# Reading a nanobody's interface with RecR

The nanobody in this study covered a patch of the bacterial recombination protein RecR where loops rich in charged and polar residues met short stretches of strand. Structures and binding effects alike were inferred by computation, and none was observed experimentally.

RecR sequence: MSWNYGARSCLICKDIKRDSSLICVVEDPADIYTFEKNSIFNGIYHVLGGLLSPLDGIGPEDINISTLINRLKTGDEIIIATNSSIEGETTSLYIAKLLGEKSINVTRLARGIPMGANLEYIDDATIQRAIEGRTAL

Starting nanobody: EVQLVESGGGVVQPGGSLRLSCAASGSTFNIRAMAWYRQAPGKQRELVALIFDNGNIYSADSVKGRFTISRVNAKDTVYLQMNSLRPEDTALYYCYMKLGSSDDPDEYWGQGTLVTVSS

Predicted complex (target, then binder):
């Protein structure tokens, strides 16, 4: 891999071949590697640098939320890819609320049953989300 | 080159209805967002309503409940159903489309269609 993941996400954001109107919102730079290693994502990234945690005193001013809001333009889409922890869900809902009155498409990664998974070993929250996201045949 | 063609403007009495349409012509691809803007004389252009490719909708507070935006992706066409029209809705209405391409330009505007609501 020839590009430096240790740098800020600016290198990917400057790639004119990518769709700059499609922004994947991740917790930290290491998450970018997860998406990039399979070359399946054509957009750019925004690194929050943390998650909201009221119990730990981590609020919106402590992570890169204002910079996210300021970079967005009418018609952009963000894909919230924070983890399914309480902090991750809190952060995703907060961002969605901030942008709910704006002309920004706010989406979240689909969550479902991994291929080949035994339902017996999957946590209740994942099963619930899979049922909610069920599709017709 | 993509071109946007609006239609459906005209003169209508207060309380009346109009349906605007706008179709993209030329080479088209994934259209991420379709929208209507309007500009009244002496005022700045404002976003009226926007619809995304996944169906999510934004509408300005001034038109909520009266205007409905919709799109038909197979025809690359966006519509604005305008009900309960008021004199303050009088404006030049512009079609807007944003493509999901990294190539410039990725935003396109129509020439506008005039809507006049007169008592």
């Amino acid at each position: 891999m020839s590009w430096n993941y240790g740098a800020r996400s600016c290198l990917i954001c400057k790639d004119i071949k990518r769709d700059s109107s499609l922004i994947c919102v991740v917790e930290d730079p290491a998450d970018i590697y997860t998406f990039e290693k399979n070359s399946i994502f054509n957009g750019i990234y925004h690194v929050l640098g943390g998650l909201l945690s009221p119990l730990d005193g981590i609020g919106p001013e402590d992570i890169n939320i204002s910079t996210l809001i300021n970079r967005l333009k009418t018609g952009d889409e963000i894909i919230i890819a924070t983890n399914s922890s309480i902090e991750g869900e809190t952060t995703s809902l907060y961002i969605a609320k901030l942008l709910g009155e704006k002309s920004i498409n706010v989406t979240r990664l689909a969550r479902g049953i991994p291929m080949g998974a035994n339902l017996e070993y999957i946590d209740d929250a994942t099963i619930q989300r899979a049922i909610e996201g069920r599709t017709a045949l | 080159e993509v071109q946007l063609v609006e239609s459906g403007g005209g003169v209508v009495q207060p309380g009346g209805s109009l349906r605007l349409s706008c179709a993209a012509s030329g080479s088209t691809f994934n259209i991420r967002a379709m929208a209507w803007y309007r500009q009244a004389p002496g005022k700045q252009r404002e976003l009226v309503a926007l619809i995304f490719d996944n169906g999510n909708i934004y509408s300005a507070d001034s038109v909520k409940g009266r205007f409905t935006i919709s799109r038909v992706n197979a025809k690359d066409t966006v519509y604005l159903q305008m009900n309960s029209l008021r004199p303050e809705d009088t404006a030049l209405y512009y079609c807007y489309m944003k493509l999901g391409s990294s190539d410039d330009p990725d935003e396109y505007w129509g020439q506008g269609t005039l809507v006049t609501v007169s008592s």

Numbering runs sequentially along each chain, without an antibody scheme. The patch comprised three main RecR segments: I16 to L22, K73 to E77, and E101 to N105.

At the start, the nanobody's R32, in the binding loop CDR1, formed salt bridges with RecR D19 and E77. CDR2 lay mostly against RecR K102 to N105, while CDR3 reached RecR K17, R18 and T74 to D76. Each mutant was compared with the working design, meaning the best sequence up to that point.

## 1. N56->T and Y58->F

Combining N56->T with Y58->F in CDR2 had a strongly negative predicted effect. N56 had hydrogen-bonded to RecR N105, and Y58 had rested against RecR K102 and S103. Threonine has a shorter polar reach than asparagine, and phenylalanine lacks tyrosine's hydroxyl. Either change could have mattered, but the mutant could not be placed reliably on RecR.

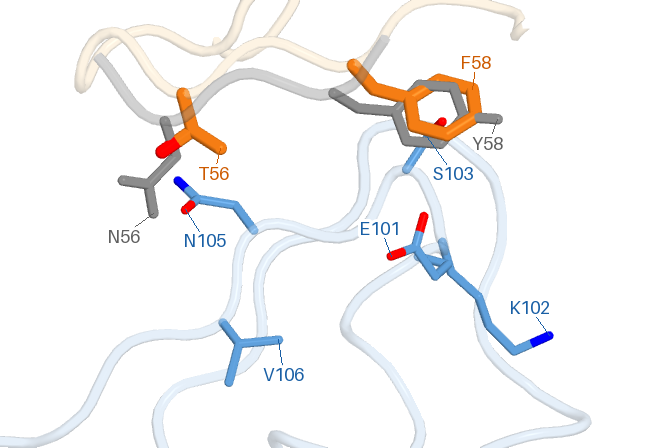
N56->T and Y58->F, with old side chains in gray, new ones in orange, and RecR residues including K102, S103 and N105 in blue. Dashes in these pictures mark polar contacts in a single prediction; the text counts only contacts that most of the models share.

## 2. R32->Y and F52->Q

For R32->Y in CDR1 and F52->Q in CDR2, the predicted effect was sharply negative. Besides forming salt bridges, R32 had hydrogen-bonded to RecR S21 and leaned on its L22, while F52 had covered RecR G75 and S103 to N105. No dependable complex emerged, plausibly because the mutant gave up both a complementary charge and a broad packing surface.

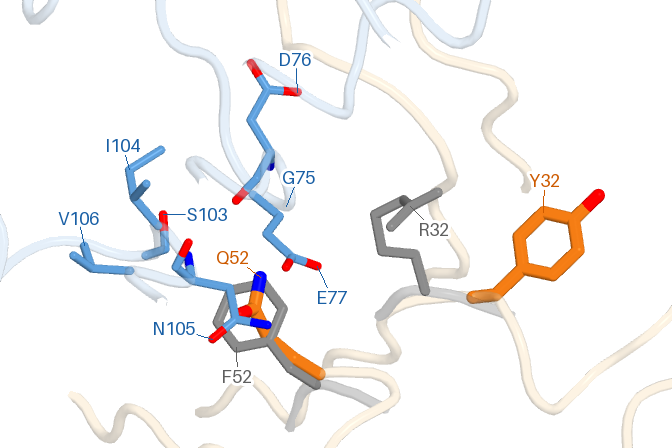
R32->Y and F52->Q, overlaid on the earlier pose, with RecR G75 to E77 and S103 to V106.

## 3. D103->G and D104->G

The CDR3 substitutions D103->G and D104->G had a positive predicted effect and entered the working design. Neither aspartate had held a steady contact. Afterwards, G103 formed a backbone-to-backbone hydrogen bond with RecR I16, while G104 remained free. Glycine permits backbone angles that other residues disfavor, so the pair may have let the loop approach RecR. Shedding negative charge could also have helped.

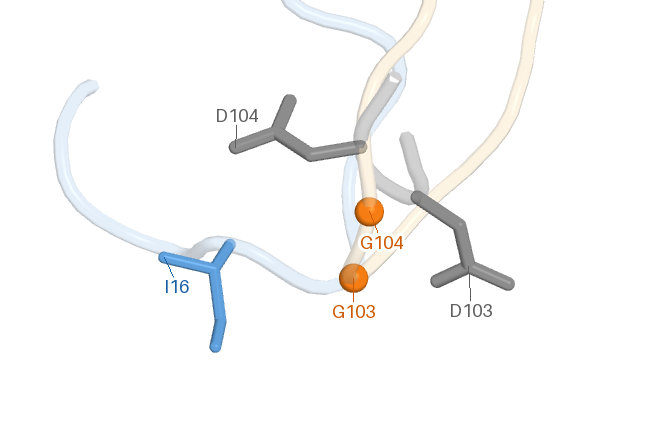
D103->G and D104->G beside RecR I16.

## 4. F52->Y and E107->G

When F52->Y in CDR2 accompanied E107->G in CDR3, the predicted effect was strongly negative, and the binding arrangement became uncertain. Tyrosine's added hydroxyl may have fitted poorly where F52 had met RecR G75 and S103 to N105. The nanobody's E107 had no stable partner on RecR, but it might have supported the shape of its own loop.

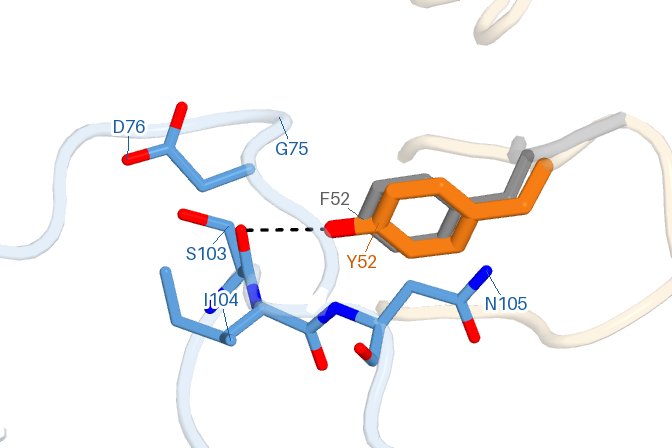
F52->Y with RecR G75, D76 and S103 to N105.

## 5. F52->A and G100->R

A large negative predicted effect followed F52->A in CDR2 and G100->R in CDR3. Alanine still touched RecR N105 but no longer reached its G75, S103 or I104. R100 only brushed RecR D19 and S21, little more than the glycine's faint contact with D19.

Elsewhere, the nanobody's Y96 settled against RecR T74, but its R32 left RecR L22, and its framework lost both the K64 salt bridge and the like-charge approach of D61 to RecR E101. Removing the ring probably cost packing, although the arginine may also have contributed to this rearrangement.

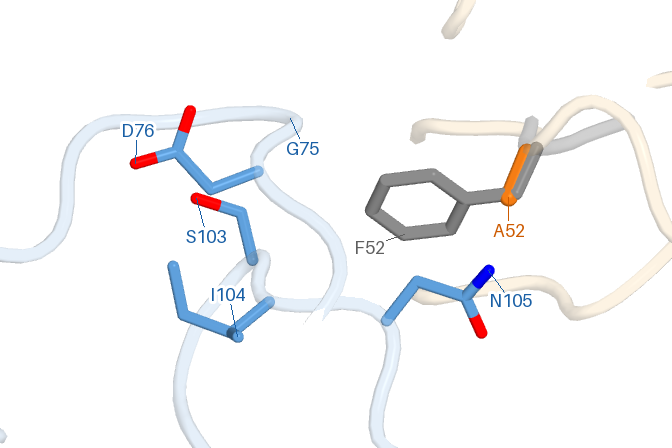
F52->A with RecR G75, D76 and S103 to N105.

## 6. S101->G and S102->E

With S101->G and S102->E in CDR3, the predicted effect was positive, and both were carried forward. S101 had grazed RecR R18 and D19, whereas G101 hydrogen-bonded through its backbone to that aspartate. S102 had packed against RecR K17, but E102 only skimmed RecR K17 and N42, forming no salt bridge.

The nanobody's G103 now paired with the backbone of RecR K17, and its P105 rested on RecR S21, although R32 lost its salt bridge to RecR E77. These changes suggested a better-seated loop more than a new charge attraction.

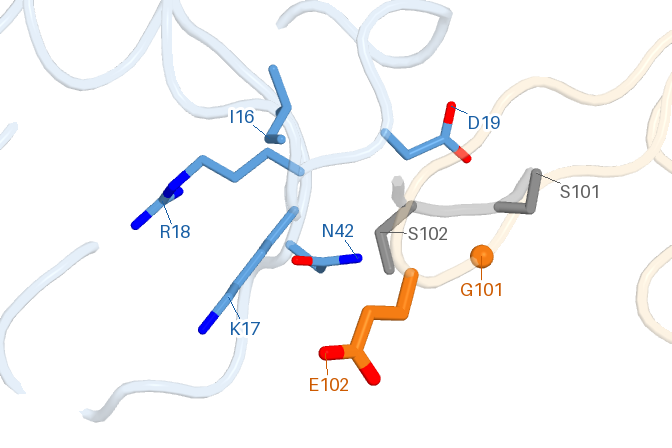
S101->G and S102->E near RecR I16 to D19 and N42.

## 7. Y96->H and G104->Y

The predicted effect of Y96->H and G104->Y, both in CDR3, was negative. Y96 had lightly touched RecR T74, and G104 had skirted RecR R18 to S20, but neither replacement kept a steady contact. The nanobody's R32 gained a hydrogen bond to the backbone of RecR S21, while its G101 lost the bond to RecR D19. A bulky residue in place of glycine may have unseated the loop.

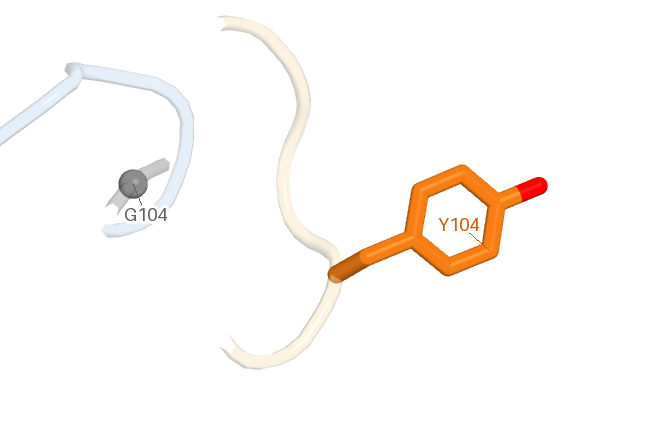
G104->Y, with the old binder overlaid on the new pose and no RecR residue near enough to draw.

## 8. N56->D and G104->W

Pairing N56->D in CDR2 with G104->W in CDR3 gave a strongly negative predicted effect. Aspartate replaced the amide that had bonded to RecR N105 with a charged group unable to donate a hydrogen bond. Tryptophan added bulk where glycine had passed close to RecR R18 to S20. Without a trustworthy model of the complex, both explanations remained tentative.

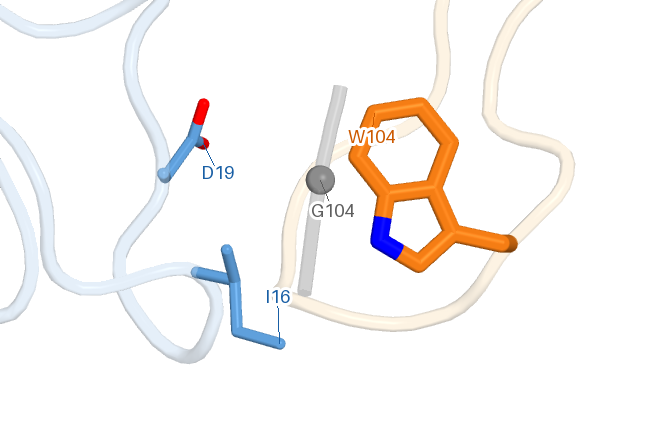
G104->W, overlaid on the earlier pose, near RecR I16 and D19.

## 9. K98->L and G104->Q

In CDR3, K98->L and G104->Q were markedly negative in predicted effect, leaving no convincing placement on the target. K98 had hydrogen-bonded to the backbone of RecR T74, lain along its G75 and formed a salt bridge with its D76. Leucine could offer packing but neither polar interaction. Glutamine may also have constrained the loop beside RecR R18 to S20.

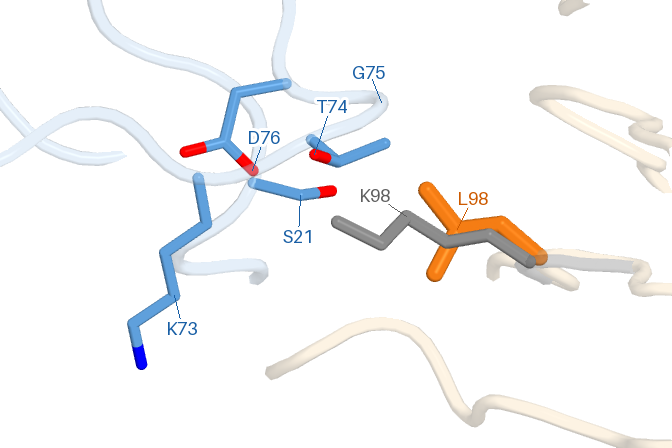
K98->L, overlaid on the earlier pose, with RecR S21 and K73 to D76.

## 10. G103->D and P105->S

The mutant carrying G103->D and P105->S in CDR3 showed a negative predicted effect. G103's backbone bond to RecR K17 gave way to a glancing contact with RecR I16, and serine lost proline's packing against RecR S21. Glycine's freedom and proline's rigidity may each have helped the loop follow this surface.

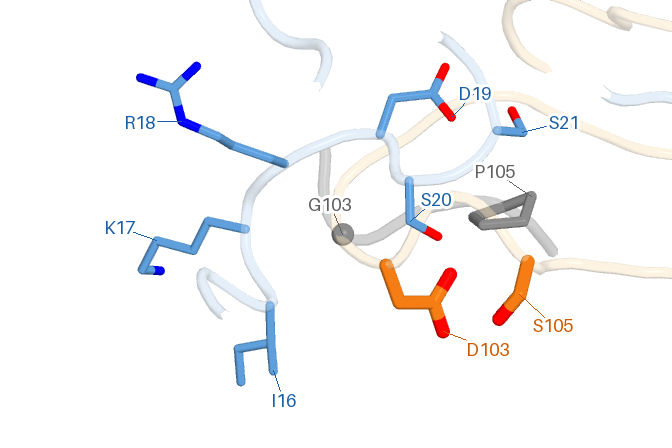
G103->D and P105->S along RecR I16 to S21.

## 11. N56->H and G103->D

Together, N56->H in CDR2 and G103->D in CDR3 produced a negative predicted effect. Histidine preserved the hydrogen bond to RecR N105 and added packing against it. D103 again lost the backbone bond to RecR K17 and merely grazed RecR I16. That repeated loss made the aspartate the likelier cause, although it was never tested alone.

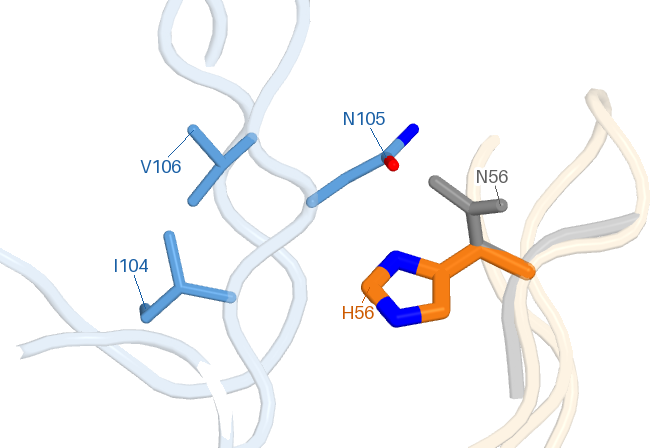
N56->H beside RecR I104, N105 and V106.

## 12. G104->D and P105->T

For G104->D with P105->T in CDR3, the predicted effect came out negative. Threonine kept the packing against RecR S21 and added a hydrogen bond to it, while D104 traded faint contacts with RecR R18 to S20 for one with RecR I16. The contacts did not explain the decline, which may have reflected loop shape or added charge.

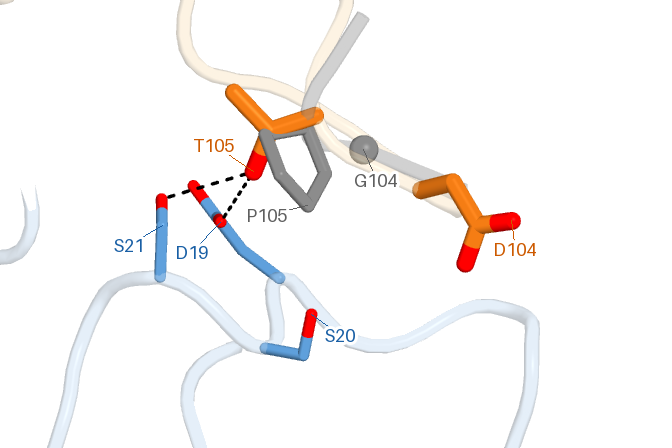
G104->D and P105->T near RecR D19, S20 and S21.

## 13. L50->Q and F52->M

Changing CDR2 through L50->Q and F52->M had a large negative predicted effect and yielded no reliable complex. Glutamine introduced polarity where leucine had just reached RecR T74 and G75. Methionine was still hydrophobic, but its flexible chain may have been a poor replacement for a flat ring over RecR G75 and S103 to N105.

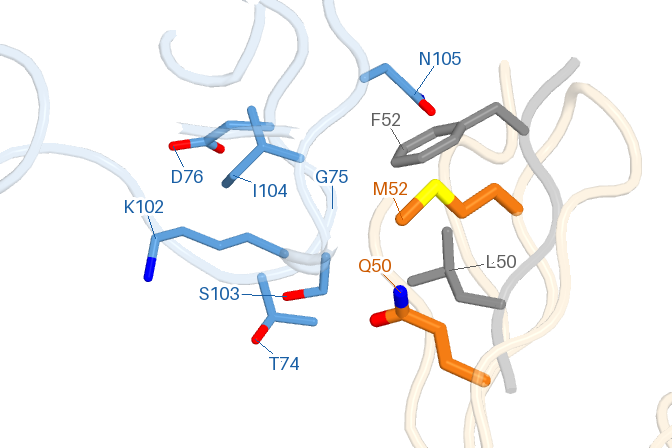
L50->Q and F52->M with RecR T74 to D76 and K102 to N105.

## 14. Y58->E and G103->F

After Y58->E in CDR2 and G103->F in CDR3, the predicted effect was strongly negative, with the nanobody's position unresolved. Y58 had lain against RecR E101 to S103, so glutamate removed a ring and may have been repelled by RecR E101. Phenylalanine might have hindered the close approach that let G103 pair with the backbone of RecR K17.

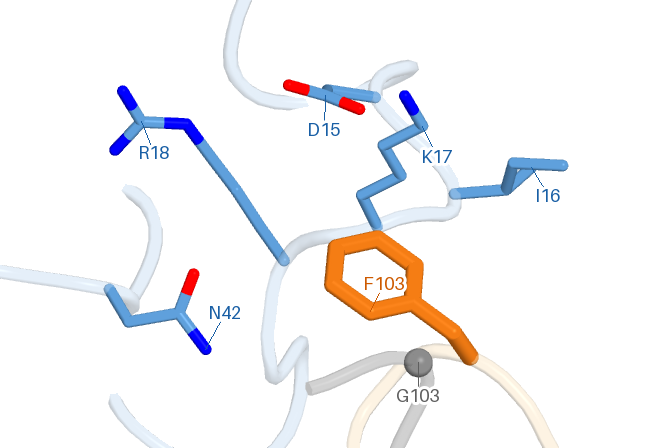
G103->F, overlaid on the earlier pose, with RecR D15 to R18 and N42.

## 15. F52->R and D53->E

The CDR2 pair F52->R and D53->E brought a sharply negative predicted effect, and no credible bound arrangement was found. Arginine placed a charge where phenylalanine had covered RecR G75 and S103 to N105, and such a group is costly to shield from water. D53 had sat near the like-charged RecR E77, a possible repulsion that glutamate was unlikely to relieve.

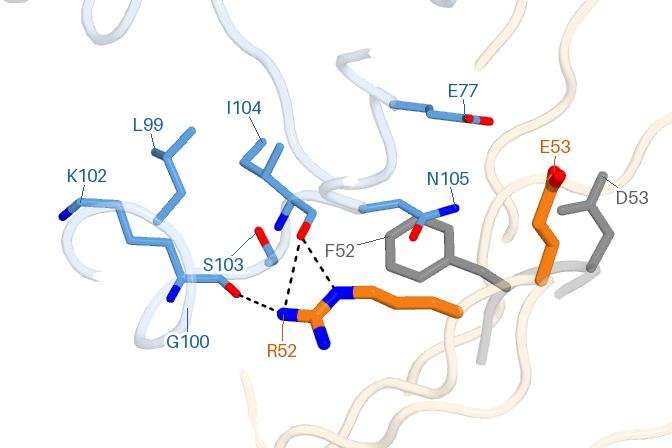
F52->R and D53->E with RecR residues including E77 and K102 to N105.

## 16. L50->M and D53->G

For L50->M and D53->G in CDR2, the predicted effect was positive, and both joined the working design. Methionine packed against RecR T74 and G75, which leucine had only brushed. G53 made no steady contact but removed the negative charge near RecR E77, and the nanobody's R32 regained its salt bridge to that glutamate. Longer hydrophobic reach, reduced repulsion or both could account for the gain.

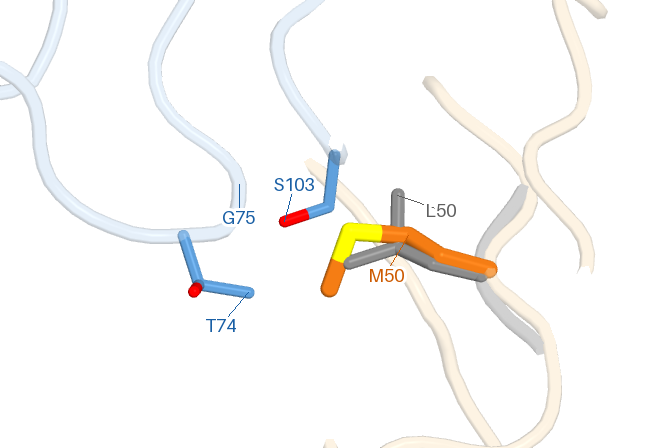
L50->M with RecR T74, G75 and S103.

## The final design and what RecR favors

Mutant 16 was the best design overall, carrying L50->M, D53->G, S101->G, S102->E, D103->G and D104->G. Their combined predicted effect relative to the start was strongly positive, though confidence in the modelled interface was only moderate.

Final nanobody: EVQLVESGGGVVQPGGSLRLSCAASGSTFNIRAMAWYRQAPGKQRELVAMIFGNGNIYSADSVKGRFTISRVNAKDTVYLQMNSLRPEDTALYYCYMKLGGEGGPDEYWGQGTLVTVSS

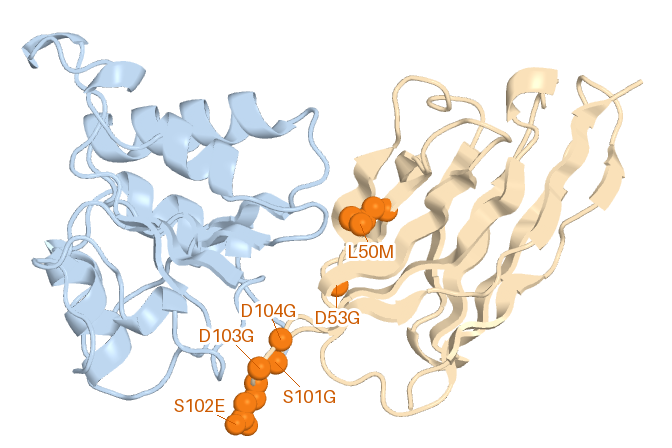
The final complex, with RecR in pale blue, the nanobody in pale orange and side chains that differ from the start as orange spheres.

The predictions favored positive side chains facing RecR's acids: R32 against its D19 and E77, K98 against its D76, and K64 against its E101. In CDR2, they favored hydrophobic M50 and F52 around RecR G75, aromatic Y58 along RecR E101 to S103, and the hydrogen-bonding amides of N54 and N56 at RecR N105.

In CDR3, they favored glycines that could bond through the main chain. In the final model, the nanobody's G101, G103 and G104 bonded to RecR D19, K17 and S20, respectively, while its P105 rested against RecR S20 and S21.

Because substitutions came in pairs, each single-position preference remained an inference. Still, every mutant that replaced the nanobody's F52 fared far worse, and every one that replaced its G103 or G104 lost ground. The predictions therefore favored keeping that phenylalanine, avoiding bulk or charge at those glycines, and keeping acidic side chains away from RecR E77.